The target was the bacterial small ribosomal subunit protein bS6.

Target sequence: MRKYEVLFIANPDIDEDSLNGVIEKISGWIQASGGVVEKVENWGKKRLTYRIQKQRDGQYVLITANMEPSATKELSNNLRFVESIIRSMITLVEE

Starting antibody Fv, with VH and VL each numbered sequentially: VH: EVQLVESGGGLVQPGGSLRLSCAASGFTFSDFLMSWVRQAPGKGPEWVANINSDGDIIHYVDSVKGRFTISRDNAKNSLYLQMNSLRAEDTAVYYCARYNYLLEALAYWGQGTLVTVSS VL: DIQMTQSPSSLSASVGDRVTVTCRASEFTRRFVNWYQQKPGKAPKVLIYADSRLRSGVPSRFSGSGSGTDFTLTISSLQPEDFATYYCQQNRNYLMTFGQGTKLEIK

Here is the predicted structure of the unmutated complex.
Amino acid sequence: MRKYEVLFIANPDIDEDSLNGVIEKISGWIQASGGVVEKVENWGKKRLTYRIQKQRDGQYVLITANMEPSATKELSNNLRFVESIIRSMITLVEE
Amino acid sequence: EVQLVESGGGLVQPGGSLRLSCAASGFTFSDFLMSWVRQAPGKGPEWVANINSDGDIIHYVDSVKGRFTISRDNAKNSLYLQMNSLRAEDTAVYYCARYNYLLEALAYWGQGTLVTVSS
Amino acid sequence: DIQMTQSPSSLSASVGDRVTVTCRASEFTRRFVNWYQQKPGKAPKVLIYADSRLRSGVPSRFSGSGSGTDFTLTISSLQPEDFATYYCQQNRNYLMTFGQGTKLEIK
């Protein structure tokens, strides 16, 4: 188990209920892999240049989770098929 | 808009059973994690159980494990709590609640149904 | 297992007063704390989430803050509708833990 940050950007016009559904789905994939979601941070409609090289409009959400390193590849693949997600990245949190 | 209506509470003897229901409306029920929370008279709320949108991930507070079963029927927009082997300490108002992942909190609550476990 | 301990357990105050309620987690977890308001005969409702963010429709006289294991709810100028019981809440490993409550009464 290692600590990871899952950052994703959803469509800017996504409604709150649909965004909650996306987070529910991601939480389900993390839990099915034996992981645990520690925290969900709603960054809102902000542009974040430090972690994303290109600025994009959208709804930014950070999920902090403990997962096996092997589970991150499957999660990354699953995120690619979520139609409402514009971009996503999974980053190992050191320490 | 969002409405959660609990039913099925009542008076029951220790060792008895009750089945609580919660009818949901005003939102896409199948997209949300749902919870049962209880509140004993004069006490703060106590979380009882969670069930995810698909119904395959369930968590219970330790005091009810093996006795209570949470379930859902997404076609009927309904949440259930089967309560078996009831004890006096299970006496409470039982609330159906909708979890919001963005808040990490229970954003909508029903009005509750009273369960009294007494001889 | 996280215990959330609130203080005071009850508080008397007058309309217009500034009130502070505290909540202490039994261990440091880096988790956010939420605050709920409950009026007699009604279900609790979320006022503040993520330590300090106001839920939509909540008056700006409510504010929240936290550091380490200590979290506070502040009402800057009490209104008659603010007399209620307040609960803090934190999640850990999909378990939800509420404080025992602080009852705010009219003086």
């Amino acid at each position: 188990m290692r600590k990871y940050e899952v950052l994703f950007i959803a469509n800017p016009d996504i409604d709150e209920d649909s965004l909650n559904g996306v987070i529910e789905k991601i939480s389900g994939w993390i839990q099915a892999s034996g992981g645990v979601v520690e925290k969900v941070e709603n960054w809102g409609k902000k542009r974040l240049t430090y972690r994303i090289q290109k600025q994009r409009d959208g709804q930014y959400v950070l999920i902090t989770a403990n997962m096996e390193p092997s589970a991150t590849k499957e999660l990354s693949n699953n995120l690619r098929f979520v139609e409402s997600i514009i971009r996503s990245m999974i980053t190992l949190v050191e320490e | 808009e969002v409405q959660l209506v609990e039913s099925g509470g009542g008076l029951v003897q220790p060792g008895g059973s009750l089945r609580l229901s919660c009818a949901a409306s005003g939102f896409t029920f199948s997209d949300f994690l749902m919870s049962w929370v209880r509140q004993a008279p004069g006490k703060g709320p106590e979380w009882v159980a969670n069930i995810n949108s698909d119904g395959d991930i369930i968590h219970y507070v330790d005091s009810v494990k093996g006795r209570f079963t949470i379930s859902r029927d997404n076609a009927k927009n309904s949440l259930y709590l089967q309560m078996n082997s009831l004890r006096a300490e299970d006496t409470a108002v039982y609330y159906c609640a909708r979890y919001n992942y963005l808040l990490e909190a229970l954003a909508y609550w029903g009005q509750g149904t009273l369960v009294t476990v007494s001889s | 297992d996280i215990q959330m301990t609130q203080s005071p357990s009850s508080l008397s105050a007058s309309v217009g007063d500034r009130v502070t309620v505290t909540c202490r987690a039994s261990e440091f977890t880096r988790r956010f704390v939420n605050w709920y308001q409950q009026k007699p005969g009604k279900a609790p409702k979320v006022l503040i989430y993520a330590d300090s963010r106001l839920r939509s429709g909540v008056p700006s006289r409510f504010s929240g803050s936290g550091s380490g294991t200590d979290f506070t709810l502040t009402i800057s100028s009490l209104q008659p509708e603010d007399f209620a019981t307040y609960y803090c809440q934190q999640n850990r490993n999909y378990l939800m833990t509420f404080g025992q409550g602080t009852k705010l009464e009219i003086k």

All complexes described here were modeled, and every binding outcome is a prediction, not a measurement.

## Variant 1

VH L102->F + VL R31->W ranked far worse than the starting design. VH L102, in CDR-H3, had lain against target L19, I23 and N42, while VL R31, in CDR-L1, had hydrogen-bonded to the backbone of target V37 and E38. The variant had no reliable modeled pose, so crowding by either new ring was only a possible explanation.

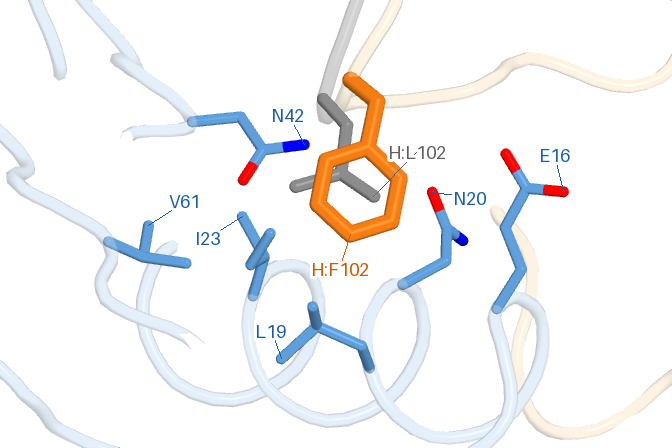
VH L102->F near target L19, I23 and N42, with the old side chain gray, the new one orange and target residues blue. Each close-up shows one of several predicted models, with close polar atoms joined by dashes; the description keeps to bonds found in a majority of the models.

## Variant 2

VH I57->S + VH N100->T was predicted to weaken binding greatly. VH I57, in CDR-H2, had covered G28 and Q31 on the target helix, whereas VH N100 only grazed target E16 and N20. Serine offers much less nonpolar surface than isoleucine, but without a dependable pose neither mutation could be singled out.

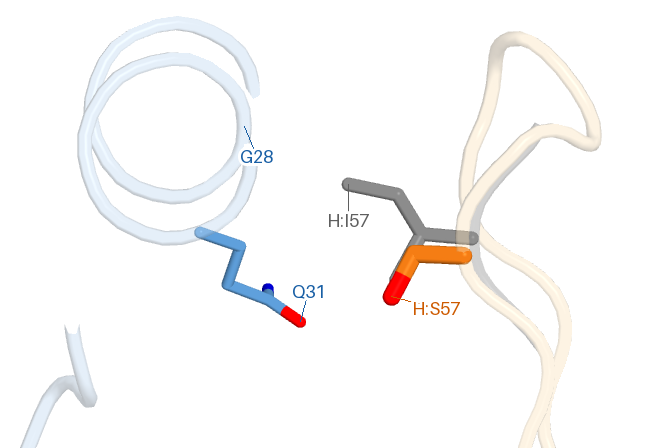
VH I57->S overlaid on the earlier pose, beside target G28 and Q31.

## Variant 3

With VH D31->N + VL R31->Y, predicted affinity increased, and this became the best design so far. VH D31, in CDR-H1, had only brushed the helix; asparagine rested on target G21 and made a backbone hydrogen bond to target N20. Removing a negative charge near target D17 and E24 plausibly helped. VL Y31 kept contact with target E38 but gave up arginine's hydrogen bonds. Elsewhere, VH Y101 gained a hydrogen bond to target S27, and VH R98 lost its salt bridge to target D17.

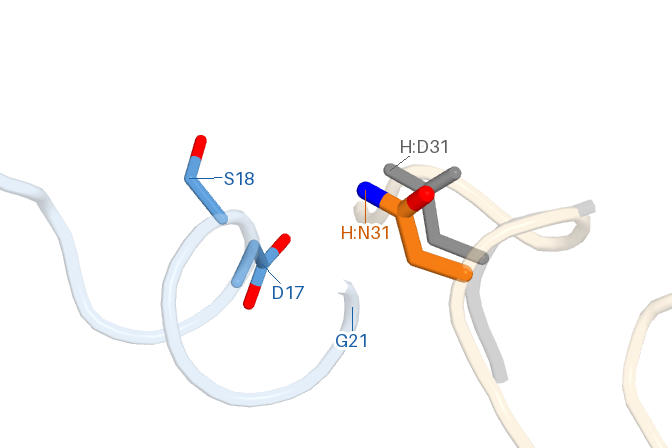
VH D31->N beside target D17, S18 and G21.

## Variant 4

VH N52->D + VH L102->R ranked far below the best design so far, and its placement was uncertain. Aspartate at VH 52 may have repelled nearby target E24. Arginine at VH 102 introduced a charge where leucine had met nonpolar target L19 and I23, which could also have been costly.

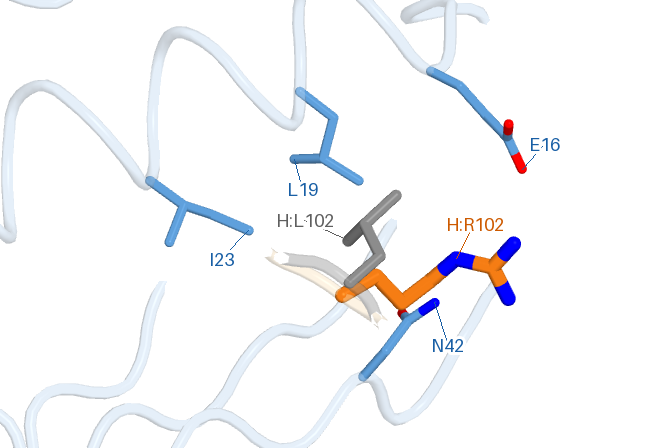
VH L102->R overlaid on the earlier pose, near target E16, L19, I23 and N42.

## Variant 5

VH N31->D + VH I57->L was less likely to bind, by the model. The restored aspartate kept the backbone hydrogen bond to target N20 but left target G21, and leucine covered target G28 and Q31 as isoleucine had. VH Y101 lost hydrogen bonds to target E24 and S27, although new ones formed elsewhere. This fitted a preference for neutral VH 31, without excluding a cost from leucine.

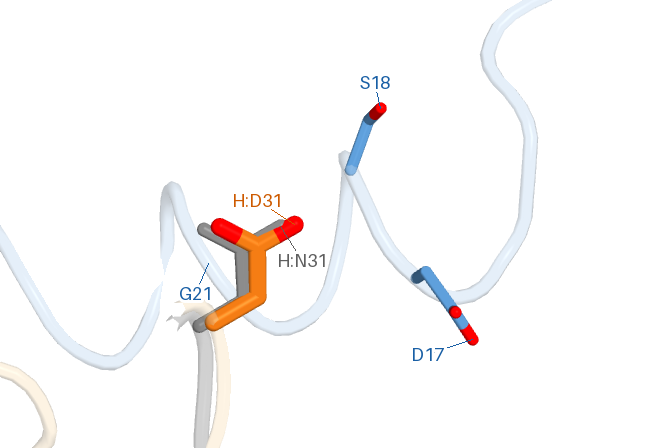
VH N31->D beside target D17, S18 and G21.

## Variant 6

For VH Y99->I + VL N93->K, predicted affinity fell sharply. VH Y99 had made only glancing contact with target N20, and VL N93, in CDR-L3, had leaned on target V36. Lysine might have been a poor neighbor for valine, or isoleucine might have reshaped CDR-H3, but no trustworthy pose emerged to distinguish these ideas.

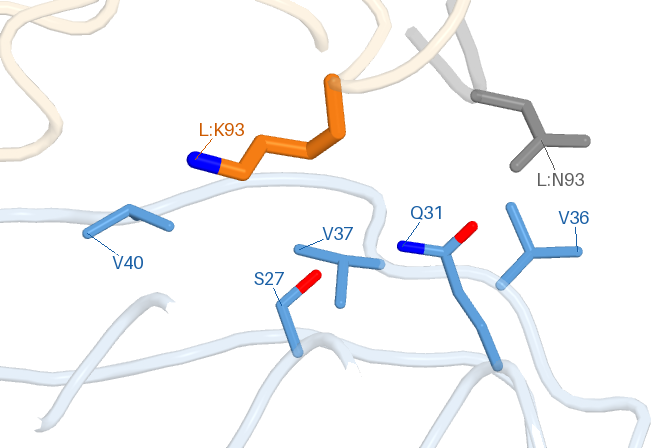
VL N93->K overlaid on the earlier pose, near target Q31, V36 and V37.

## Variant 7

VH Y101->L + VH E104->I ranked much worse. At VH 101, leucine retained the backbone hydrogen bond to target N20 and contact with target I23 and E24, but lacked the reach and hydroxyl that had let tyrosine bond to target E24 and S27. At VH 104, isoleucine still touched V40 on the target strand, but lost glutamate's hydrogen bond to that residue's backbone and its contact with target K39. CDR-H3 thus lost contacts on both helix and strand.

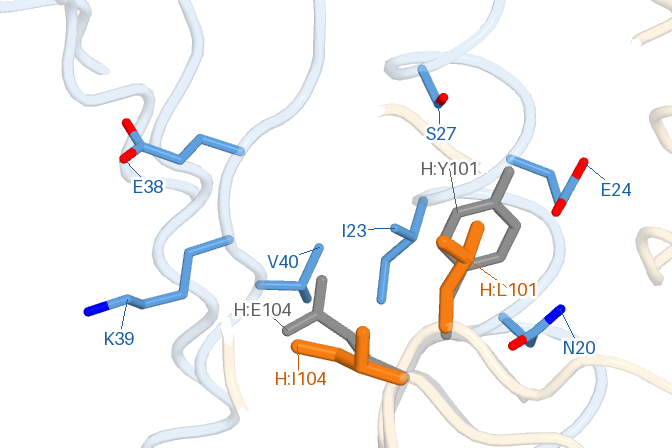
VH Y101->L + VH E104->I near target I23, E24, S27, K39 and V40.

## Variant 8

The model made VH L33->D + VH E104->D far less likely to bind and could not place it reliably. VH L33 had sat just within reach of target E24, so aspartate there risked repulsion. Aspartate at VH 104 preserved the charge but may have been too short to reach target V40.

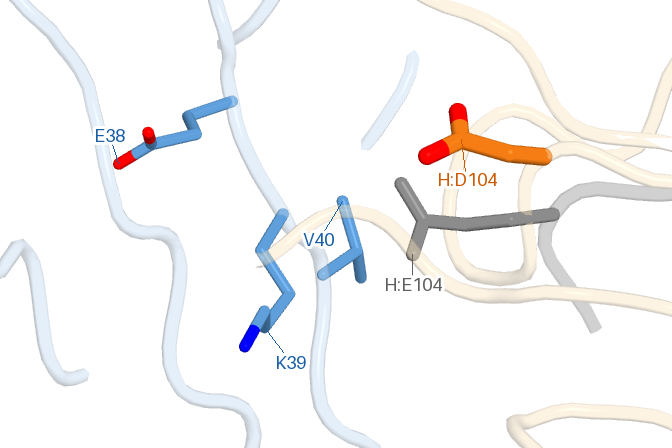
VH E104->D overlaid on the earlier pose, beside target E38, K39 and V40.

## Variant 9

VH F32->Y + VH Y101->L left predicted affinity about unchanged. VH Y32 kept phenylalanine's contacts with target D17 and N20 and added a hydrogen bond to target D17, as did VH T28. Leucine at VH 101 again made fewer contacts than tyrosine. Either those gains compensated, or the large loss in variant 7 owed more to VH E104->I. VH F32 and Y101 were kept.

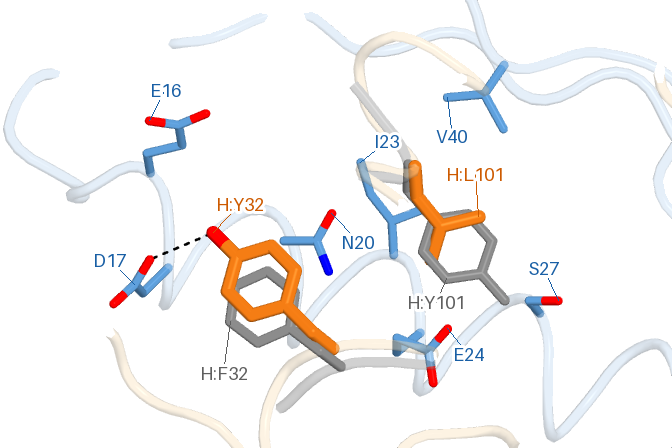
VH F32->Y + VH Y101->L near target D17, N20, I23 and E24.

## Variant 10

VH F32->E + VH L102->Y was predicted to weaken binding severely, and no convincing pose was found. Glutamate replaced a ring that had rested on target D17 and N20, probably bringing like charges together. Tyrosine also added bulk at VH 102, near target L19 and I23, so the cause remained open.

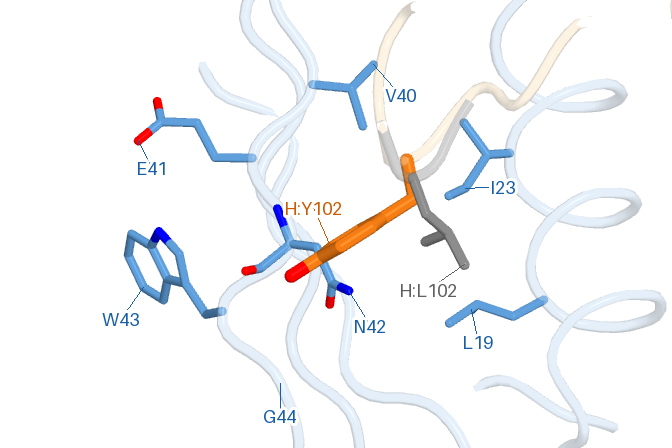
VH L102->Y near target L19, I23 and N42.

## Variant 11

VL Y31->L + VL F32->Q ranked about level with the best design so far and was not carried forward. Leucine gave up tyrosine's contact with target E38, while glutamine kept target K39 but lost target E41. VL R30 also lost its backbone hydrogen bond to target K39. That these losses cost so little suggested that the CDR-L1 rings were not essential.

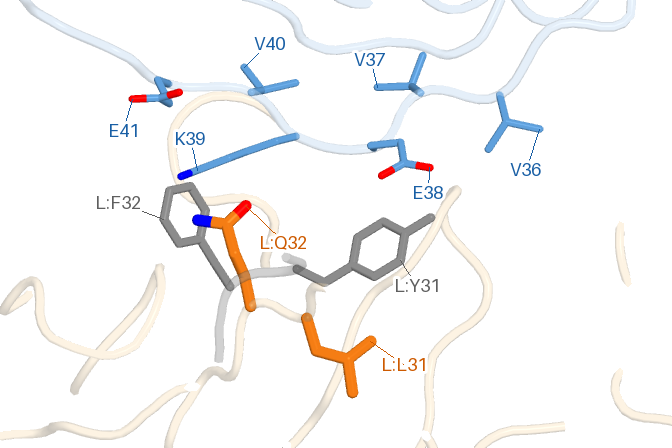
VL Y31->L + VL F32->Q beside target E38, K39 and E41.

## Variant 12

VH Y99->F + VH L102->Y made little difference to predicted affinity and was not adopted. VH F99 grazed target N20 as tyrosine had. VH Y102 traded leucine's contacts with target L19, I23 and N42 for contact with target N20 and a hydrogen bond to target E16. A ring could therefore fit here, making VH F32->E the likelier source of the loss in variant 10.

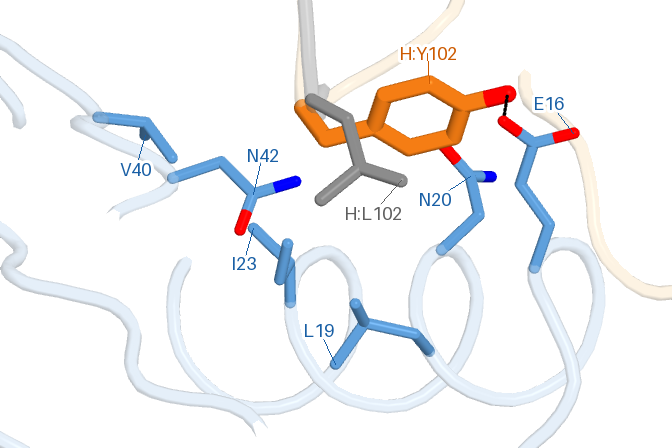
VH L102->Y near target E16, L19, N20 and I23.

## Variant 13

VH S53->Q + VH E104->I ranked far worse and had no dependable pose. VH S53, in CDR-H2, had lain against target E24 and bonded to it through the backbone, perhaps leaving little room for glutamine. Isoleucine at VH 104 had now appeared in two large predicted losses, though never alone.

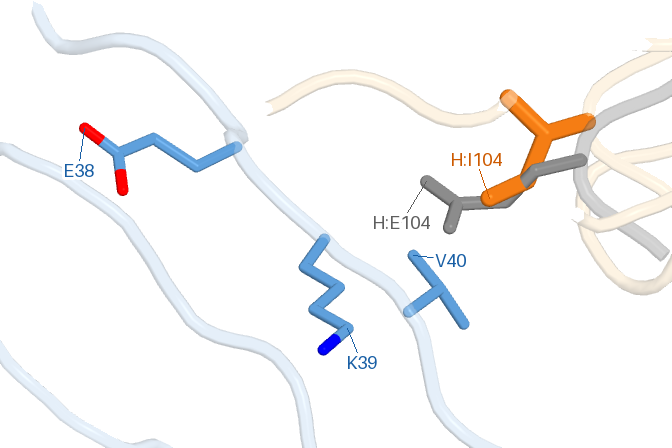
VH E104->I beside target E38, K39 and V40.

## Variant 14

VH S53->A + VL N93->P was predicted to strengthen binding and became the best design so far. Alanine kept both the contact and the backbone hydrogen bond with target E24, so serine's hydroxyl seemed dispensable. Proline left target V36 and only skimmed target V37 and E38, while VL Y94 took up contact with target V36. VH Y101 reached target V40, but VH L102 lost target I23. These exchanges did not clearly explain the gain; proline may have steadied CDR-L3.

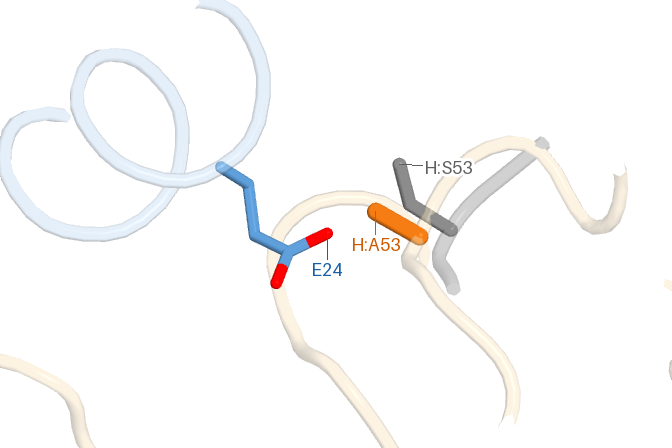
VH S53->A beside target E24.

## Variant 15

With VH F32->R + VL P93->M, predicted affinity decreased. Arginine formed a salt bridge with target D17, and methionine touched target V36. However, neighboring VH N31 lost its contact with target D17 and its hydrogen bonds to target D17 and N20. An exposed salt bridge may not have repaid those losses, and removing proline may also have mattered.

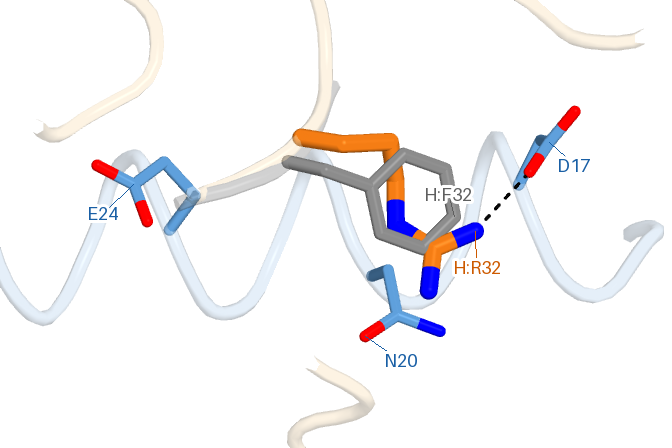
VH F32->R beside target D17, N20 and E24.

## Variant 16

VH I57->Y + VH N100->T was much less likely to bind, by the model, and its pose was unresolved. Tyrosine may have been too large where isoleucine had met target G28 and Q31. Yet this variant shared VH N100->T with variant 2, so a disturbance of CDR-H3 by threonine could have explained both results.

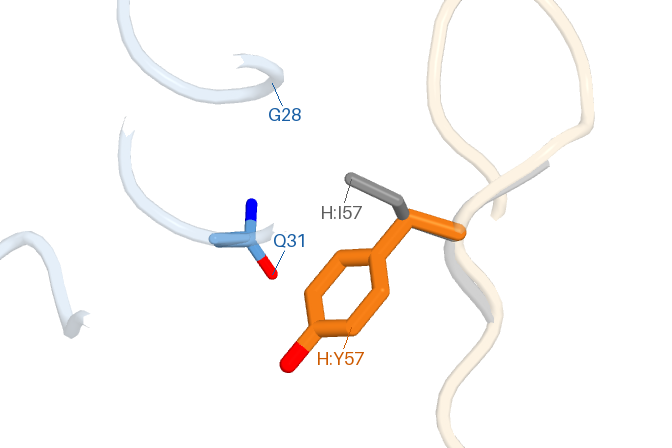
VH I57->Y overlaid on the earlier pose, beside target G28 and Q31.

## Variant 17

VH Y101->W + VH E104->P ranked better and was carried forward. Tryptophan kept tyrosine's contacts with target N20, I23, E24 and V40, extended to target V37, and hydrogen-bonded to target E24 in place of S27. Its larger ring thus spanned helix and strand more broadly. Proline only grazed target V40, losing glutamate's hydrogen bond and contact with target K39, so neither was indispensable. Proline may instead have supported the loop's shape, but the two contributions were not separated.

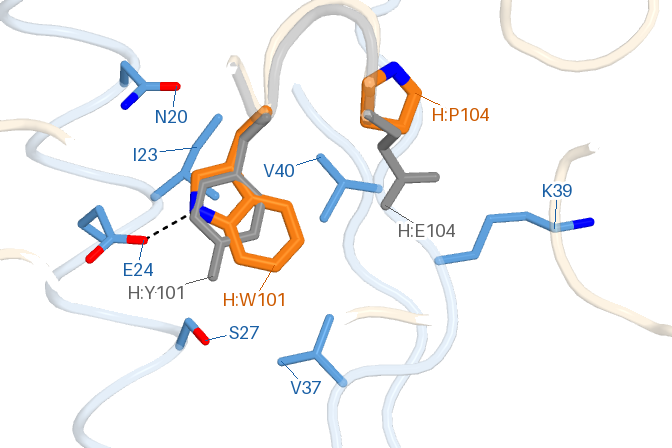
VH Y101->W + VH E104->P near target N20, I23, E24, V37 and V40.

## What the predictions favored

Variant 17 was the best design overall, ranking far above the start with a confidently modeled interface. It carried VH D31->N + VH S53->A + VH Y101->W + VH E104->P + VL R31->Y + VL N93->P.

Final sequence: VH: EVQLVESGGGLVQPGGSLRLSCAASGFTFSNFLMSWVRQAPGKGPEWVANINADGDIIHYVDSVKGRFTISRDNAKNSLYLQMNSLRAEDTAVYYCARYNWLLPALAYWGQGTLVTVSS VL: DIQMTQSPSSLSASVGDRVTVTCRASEFTRYFVNWYQQKPGKAPKVLIYADSRLRSGVPSRFSGSGSGTDFTLTISSLQPEDFATYYCQQNRPYLMTFGQGTKLEIK

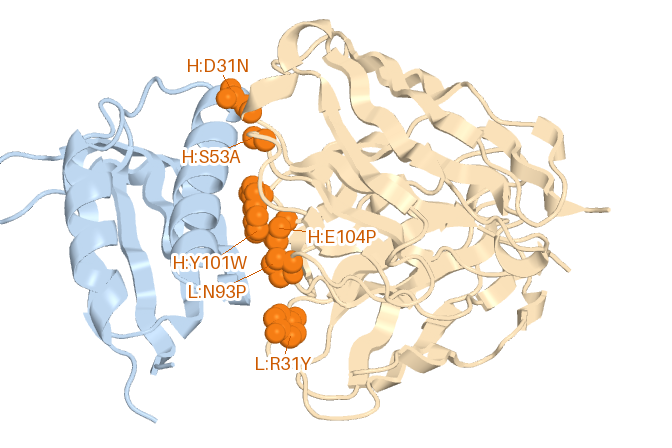
The final complex, with the target pale blue, the binder pale orange and side chains changed from the start as orange spheres.

Because mutations came in pairs, preferences at single positions remained inferences. At the center, the predictions favored a large aromatic at VH 101, covering target I23, V37 and V40 and bonding to target N20 and E24. Along the helix, they favored neutral asparagine at VH 31 and an aromatic at VH 32 against target D17 and N20, a small residue at VH 53 beside target E24, and isoleucine at VH 57 over target G28 and Q31. Leucine or tyrosine suited VH 102, near target E16.

Toward the strand, proline was favored at VH 104 and VL 93, with VL Y94 meeting target Q31. VL 31 and 32, over target E38, K39 and E41, were more forgiving. The predictions argued for avoiding acidic side chains at VH 31, 32, 33 and 52, which faced the acidic helix, and for caution with threonine at VH 100, arginine at VH 32 or 102, and isoleucine or aspartate at VH 104.